# Fitting a helical minibinder to ribosome-binding factor A

This site on bacterial ribosome-binding factor A mixes oily side chains with charged and polar ones, across helices, strands and loops. A binder has to cover the hydrophobic surface while leaving polar groups with a partner or access to water.

Target sequence: MQRPERLEDQVHFLLSTLVQRELRDPELGFLTLTAVRLSPDRSVAKVYFTVLPANGGDQEAQEGITRKALGRAAGFLRTQLATRLKMKRVPELRFFPDSTLNAGNHMETLLSEIEQERAARPADPDAADTAEA

Starting minibinder, 81 residues: SEEDAREIEEELEELIELFYEVQEELDPEDEENYEKLKRLFKLRVALVFFTIAFNHQGGKGSPERARRSLARMRRGLEALR

The predicted pose of the binder on its target:
Amino acid sequence: MQRPERLEDQVHFLLSTLVQRELRDPELGFLTLTAVRLSPDRSVAKVYFTVLPANGGDQEAQEGITRKALGRAAGFLRTQLATRLKMKRVPELRFFPDSTLNAGNHMETLLSEIEQERAARPADPDAADTAEA
Amino acid sequence: SEEDAREIEEELEELIELFYEVQEELDPEDEENYEKLKRLFKLRVALVFFTIAFNHQGGKGSPERARRSLARMRRGLEALR
């Protein structure tokens, strides 16, 4: 059984999948989209990201490189949003590096969510993996 | 200490490699992988936030807490294989 998802979460997951699977630009680095925030009228999506540089690389320099690469891909990403999510209004994508202020708390929240899901279904991953298909 | 920080960074690099291996193993066109891909996505974000927090502290945080977090993330990734 599929769970209901908010539009922001759907956009977040789809964009993350596209960036990881369809954008093979080495300038992207180990890029992660950490959050998506839609404006109330859905005309703008603020897409927060962070990137881990290669060994010895400068994170701030890599963030600049990654932001430019994402900007070049924005048209493709918007087309995919329109097609796959059937959005009436396709938001303009604006990319921002994520803040470091709450990173530890965000990590802990995510790990706890994953572990709670596993604890609820510790020995039966097939049902969970198929989304109760 | 500095030796602990170095070890933690190596474990983090190993986890990032494991992440890419798991990602390659999960075909996004296969509906059976949908829930696994959602968990993989959460783990990617957790890895990133770990790295941000670790770098912000300059590697001075608790090594035991950092290793525990890395072990939790490794177990999460292995469960997707």

All structures and binding effects here are computed, so experiments might tell a different story. Each step makes one replacement in the template, the best design so far, and is judged against it.

## Binder helices 2 and 3

What does E35A do in binder helix 2?

Predicted binding stays level. Neither glutamate nor alanine keeps a lasting contact with the target, so the charge probably matters little here. The starting design remains the template.

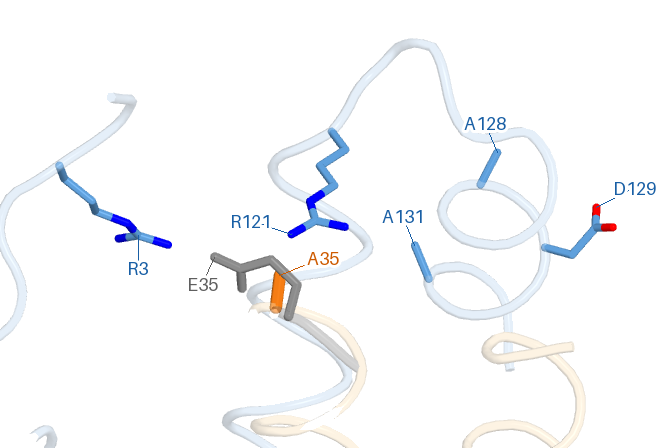
E35A, with the old side chain in gray, the new one in orange, and target R3, R121, A128, D129 and A131 in blue. Dashes in these pictures mark polar contacts in a single prediction; some don't hold up in repeat predictions, and the text doesn't count them.

How does R72G, in helix 3, fare?

It is a poorer predicted binder and is dropped. Binder R72 forms salt bridges with target E108 and E115 and rests against L111. Glycine can do neither and tends to loosen helices. Either could explain the loss, though the variant cannot be placed reliably on the target.

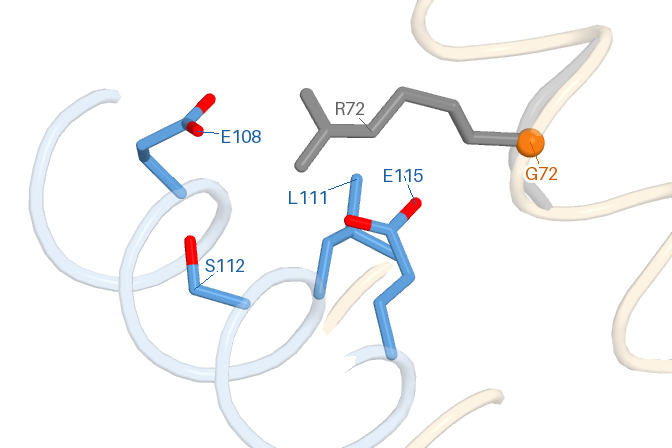
R72G laid onto the earlier design's pose, with target E108, L111, S112 and E115.

What follows from A79K, near the end of helix 3?

The prediction hardly moves, and alanine stays. Alanine grazes target R118, while lysine lies against it and brings a like charge close. Added contact and repulsion may offset each other.

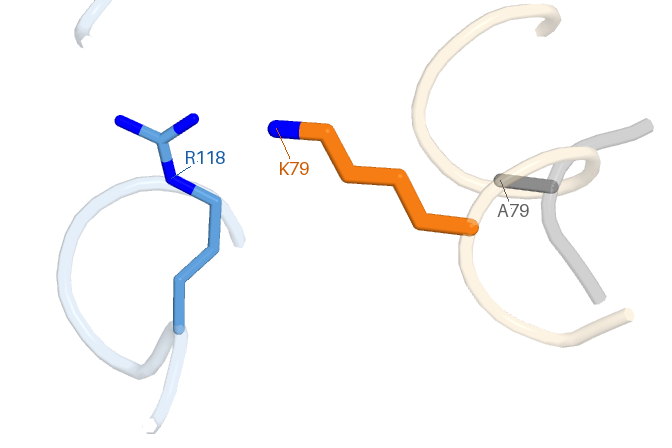
A79K beside target R118.

What happens with T51G, in helix 2?

The result is a large predicted gain, and this variant becomes the template. Threonine presses against target L52, which glycine only brushes. Elsewhere, binder L47 meets target F30, and binder Q23 and the L26 backbone engage target R21. Binder F41 loses contact with target H12 and F13, as does binder A46 with target L110. Removing a branched side chain may let the helix settle better, outweighing glycine's usual cost.

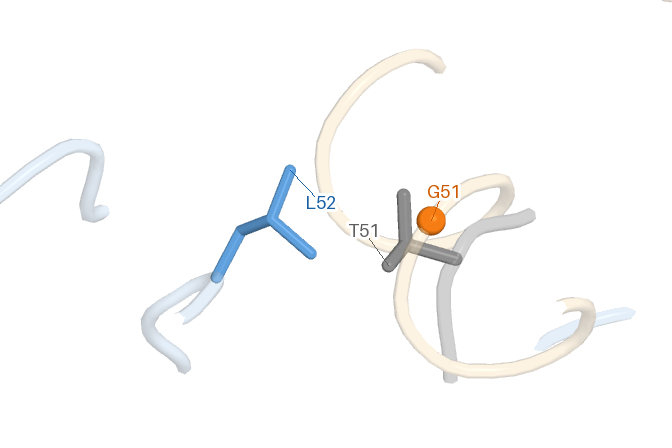
T51G beside target L52.

Does reversing a helix 3 charge with R75E matter?

Predicted binding is about the same, so the replacement is not kept. Arginine scarcely reaches target R118, whereas glutamate forms a salt bridge with it. An exposed ion pair may earn little more than it costs in lost hydration.

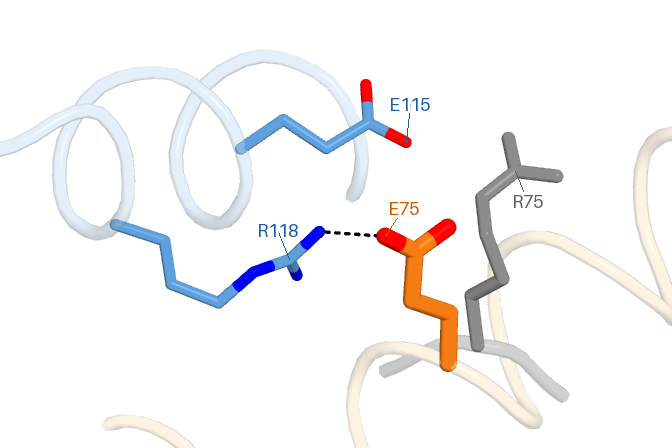
R75E with target E115 and R118.

How does I52Y, in helix 2, compare with the template?

It brings a predicted loss, and isoleucine stays. Isoleucine sits against target T100 and A103. Tyrosine keeps A103 but trades T100 for T50, Q59 and S99. Binder V48 also exchanges target V51 for L31, and binder L26 loses its backbone hydrogen bond to target R21. The larger ring seems to disturb the fit beyond its own position.

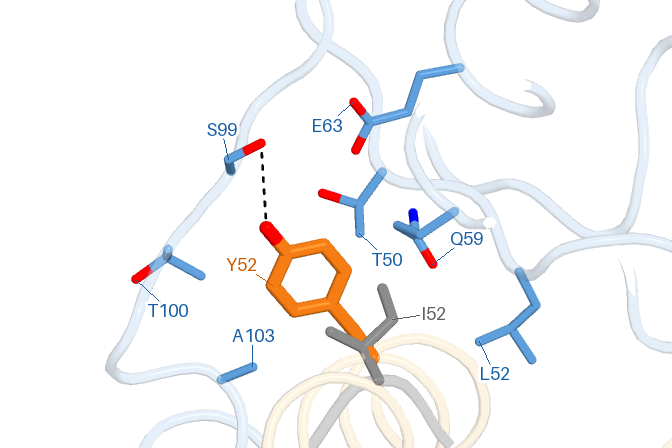
I52Y among target T50, L52, Q59, E63, S99, T100 and A103.

## Helix 1 and the loop that follows

What is the effect of Q23E, in helix 1?

There is no appreciable predicted change, and the template stands. Glutamine lies against target R21 and shares a backbone hydrogen bond with it, while glutamate pairs with target R24 instead. Binder E29 also gains a salt bridge to target R84. The old and new arrangements appear to be of similar worth.

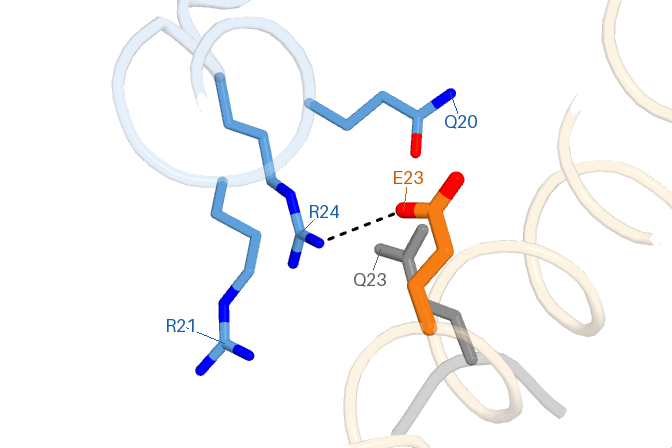
Q23E with target Q20, R21 and R24.

And P28E, in the adjoining loop?

This variant is a poorer predicted binder and is set aside. Proline leans on target R21, but glutamate finds no regular partner. Binder Q23 and L26 lose their hold on R21 too, and new contacts, including a hydrogen bond from Q23 to target Q20, evidently do not compensate. Proline's rigidity may help shape the loop around that arginine.

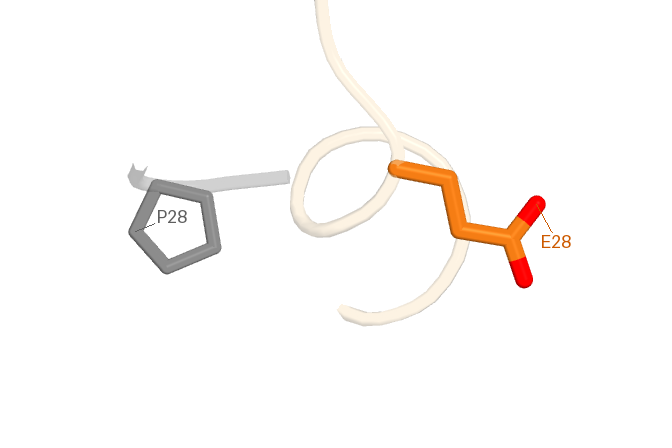
P28E, with the old binder laid onto the new pose and no target residue near enough to draw.

## Along the face of helix 2

What does L43G do?

It causes a large predicted loss, so leucine is retained. Leucine nestles against target I114, which glycine hardly reaches. The binder shifts position, and its Q23 and I52 lose their packing against target R21 and T100, respectively. This side chain probably helps seat the helix, and glycine may also weaken the helix itself.

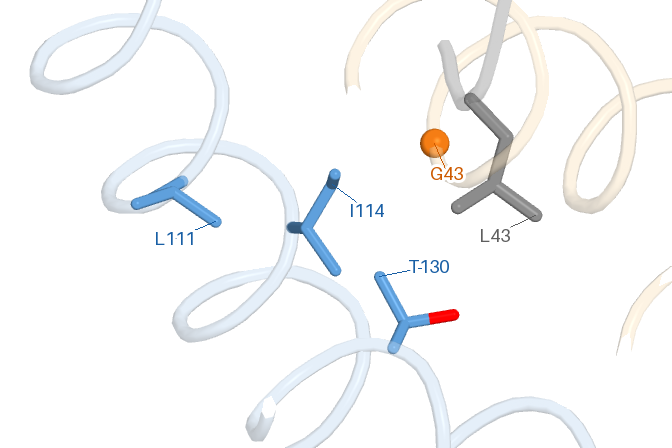
L43G with target L111, I114 and T130.

How does the neighbouring replacement K42H turn out?

The variant is a far poorer predicted binder and is discarded. Lysine lays its hydrocarbon stem along target L110 and I114, and its charged tip pairs with E113 and E117. Histidine is shorter and mostly neutral, so it is unlikely to do both jobs. Its own contacts are uncertain because no dependable bound arrangement emerges.

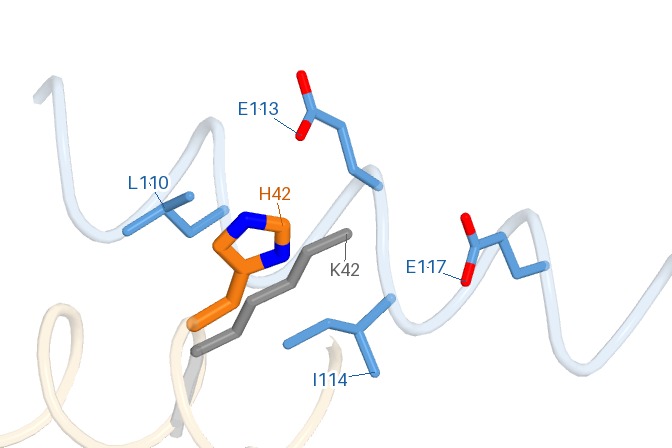
K42H with target L110, E113, I114 and E117.

What comes of R44N?

A predicted gain follows, and R44N joins T51G in the template. Arginine rests on target Q20 and F30 and hydrogen-bonds to the L31 backbone. Asparagine preserves that bond, adds one to target Q20 and touches T32. Binder F19, P28 and E29 also pick up target Q20, T17 and R84, respectively. A compact amide may satisfy this polar spot while letting nearby parts of the binder approach.

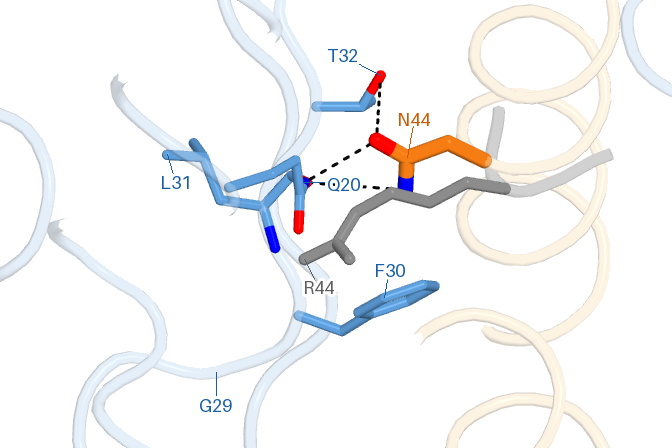
R44N with target Q20, G29, F30, L31 and T32.

What happens when Y34W exchanges one aromatic ring for another?

The exchange gives a predicted loss, and tyrosine stays. Tyrosine hydrogen-bonds to target E5 and lies against both E5 and F13. Tryptophan contacts target Q2 instead. It lacks the hydroxyl, and its larger ring may not fit in the same place.

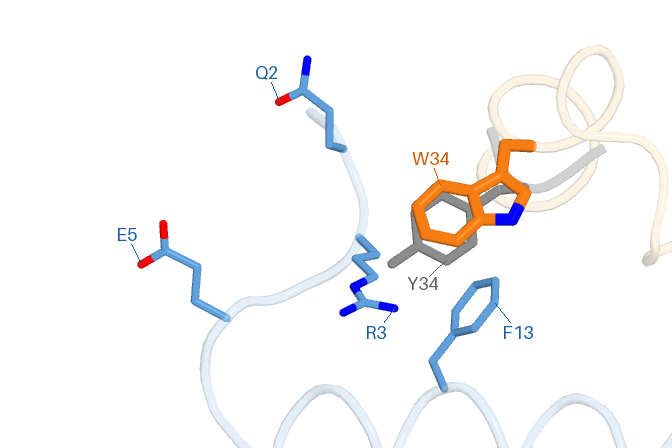
Y34W with target Q2, R3, E5 and F13.

How does the design respond to F41T?

It becomes a poorer predicted binder, so the template is unchanged. Phenylalanine spreads across target F13, S16 and T17, while threonine only skims those residues and H12. The small polar side chain probably leaves too much of this target helix uncovered.

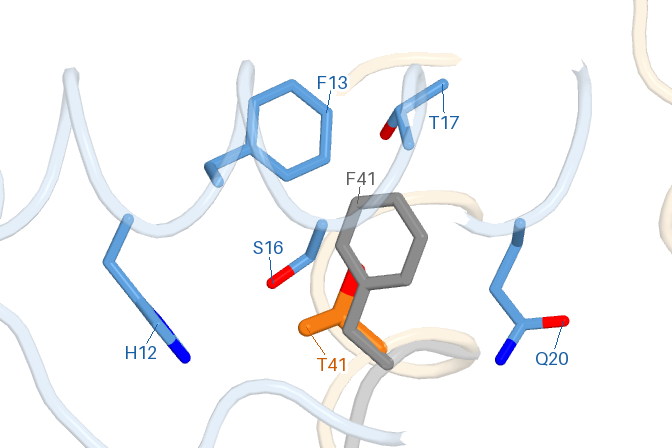
F41T with target H12, F13, S16, T17 and Q20.

What does V45A bring?

It yields a predicted gain and enters the template. Valine touches target T32 and L110, and alanine keeps only T32. Binder K42 and A46 now reach target L110, and binder V48 reaches target L31, although binder P28 and N44 lose target T17 and T32, respectively. Alanine favors helices, and its small size may let its neighbours fit more closely.

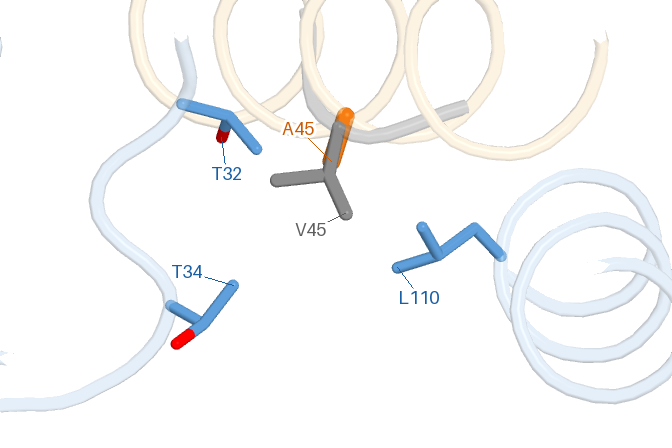
V45A with target T32, T34 and L110.

## Around the junction of helices 2 and 3

Does R65E, in helix 3, alter the prediction?

It makes no real difference and is not carried forward. Neither side chain holds a persistent contact with the target, which probably explains why the charge reversal is tolerated.

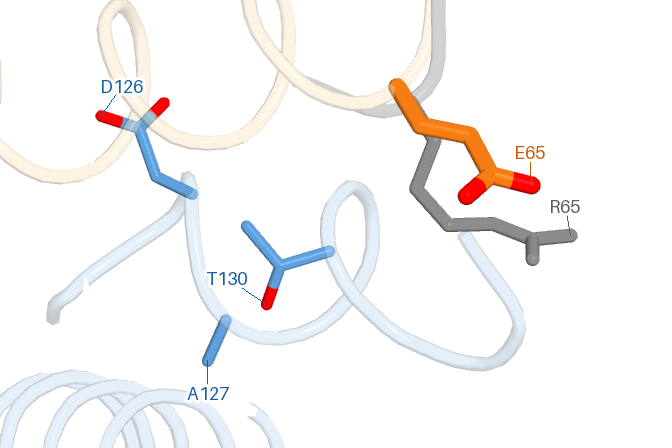
R65E with target D126, A127 and T130.

What about Q57H, in helix 2?

Predicted binding again holds steady, and glutamine remains. Neither residue engages the target consistently, so there seems to be little to gain or lose.

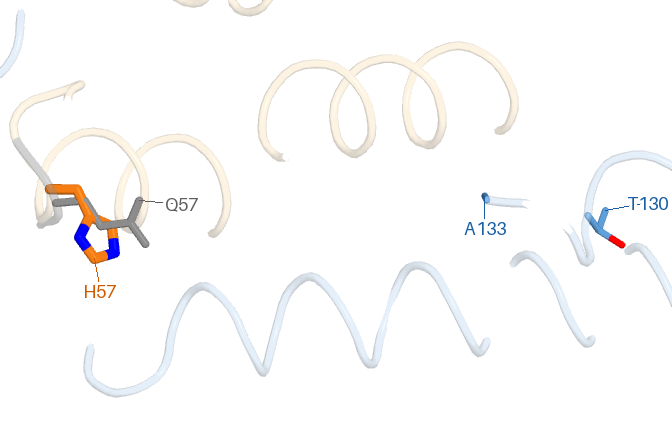
Q57H with target T130 and A133.

## The whole interface

The best design in the series carries R44N/V45A/T51G. It is a far better predicted binder than the start, and its interface is modelled with confidence.

Final sequence: SEEDAREIEEELEELIELFYEVQEELDPEDEENYEKLKRLFKLNAALVFFGIAFNHQGGKGSPERARRSLARMRRGLEALR

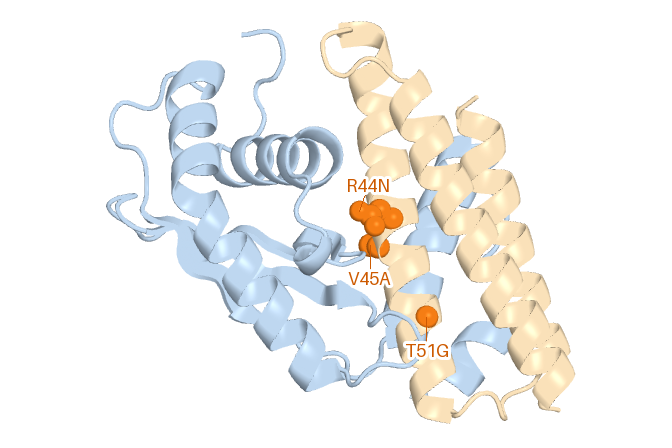
The final complex, with the target in pale blue, the binder in pale orange, and side chains that differ from the start as orange spheres.

The predictions favor an interface carried mainly by binder helix 2. It wants phenylalanine at 41 over target F13, S16 and T17, leucine at 43 against target I114, and isoleucine at 52 beside target A103. Binder V48, F49 and F50 also cover the target in the model, though no step tests them.

Around that core, the favored polar residues combine packing with specific pairing. Long positive side chains suit binder 42, facing target E113 and E117, and binder 72, facing target E108 and E115. Tyrosine at 34 reaches target E5, while the nonpolar proline at 28 appears to support the loop's hydrogen bonding to target R21.

Facing the target's strands, the predictions prefer compact residues: asparagine at binder 44, alanine at 45 and glycine at 51. They argue against shrinking 41, 43 or 72, enlarging 34 or 52, and placing histidine at 42 or glutamate at 28. Charge changes at peripheral binder positions 35, 65, 75 and 79 offer little predicted benefit.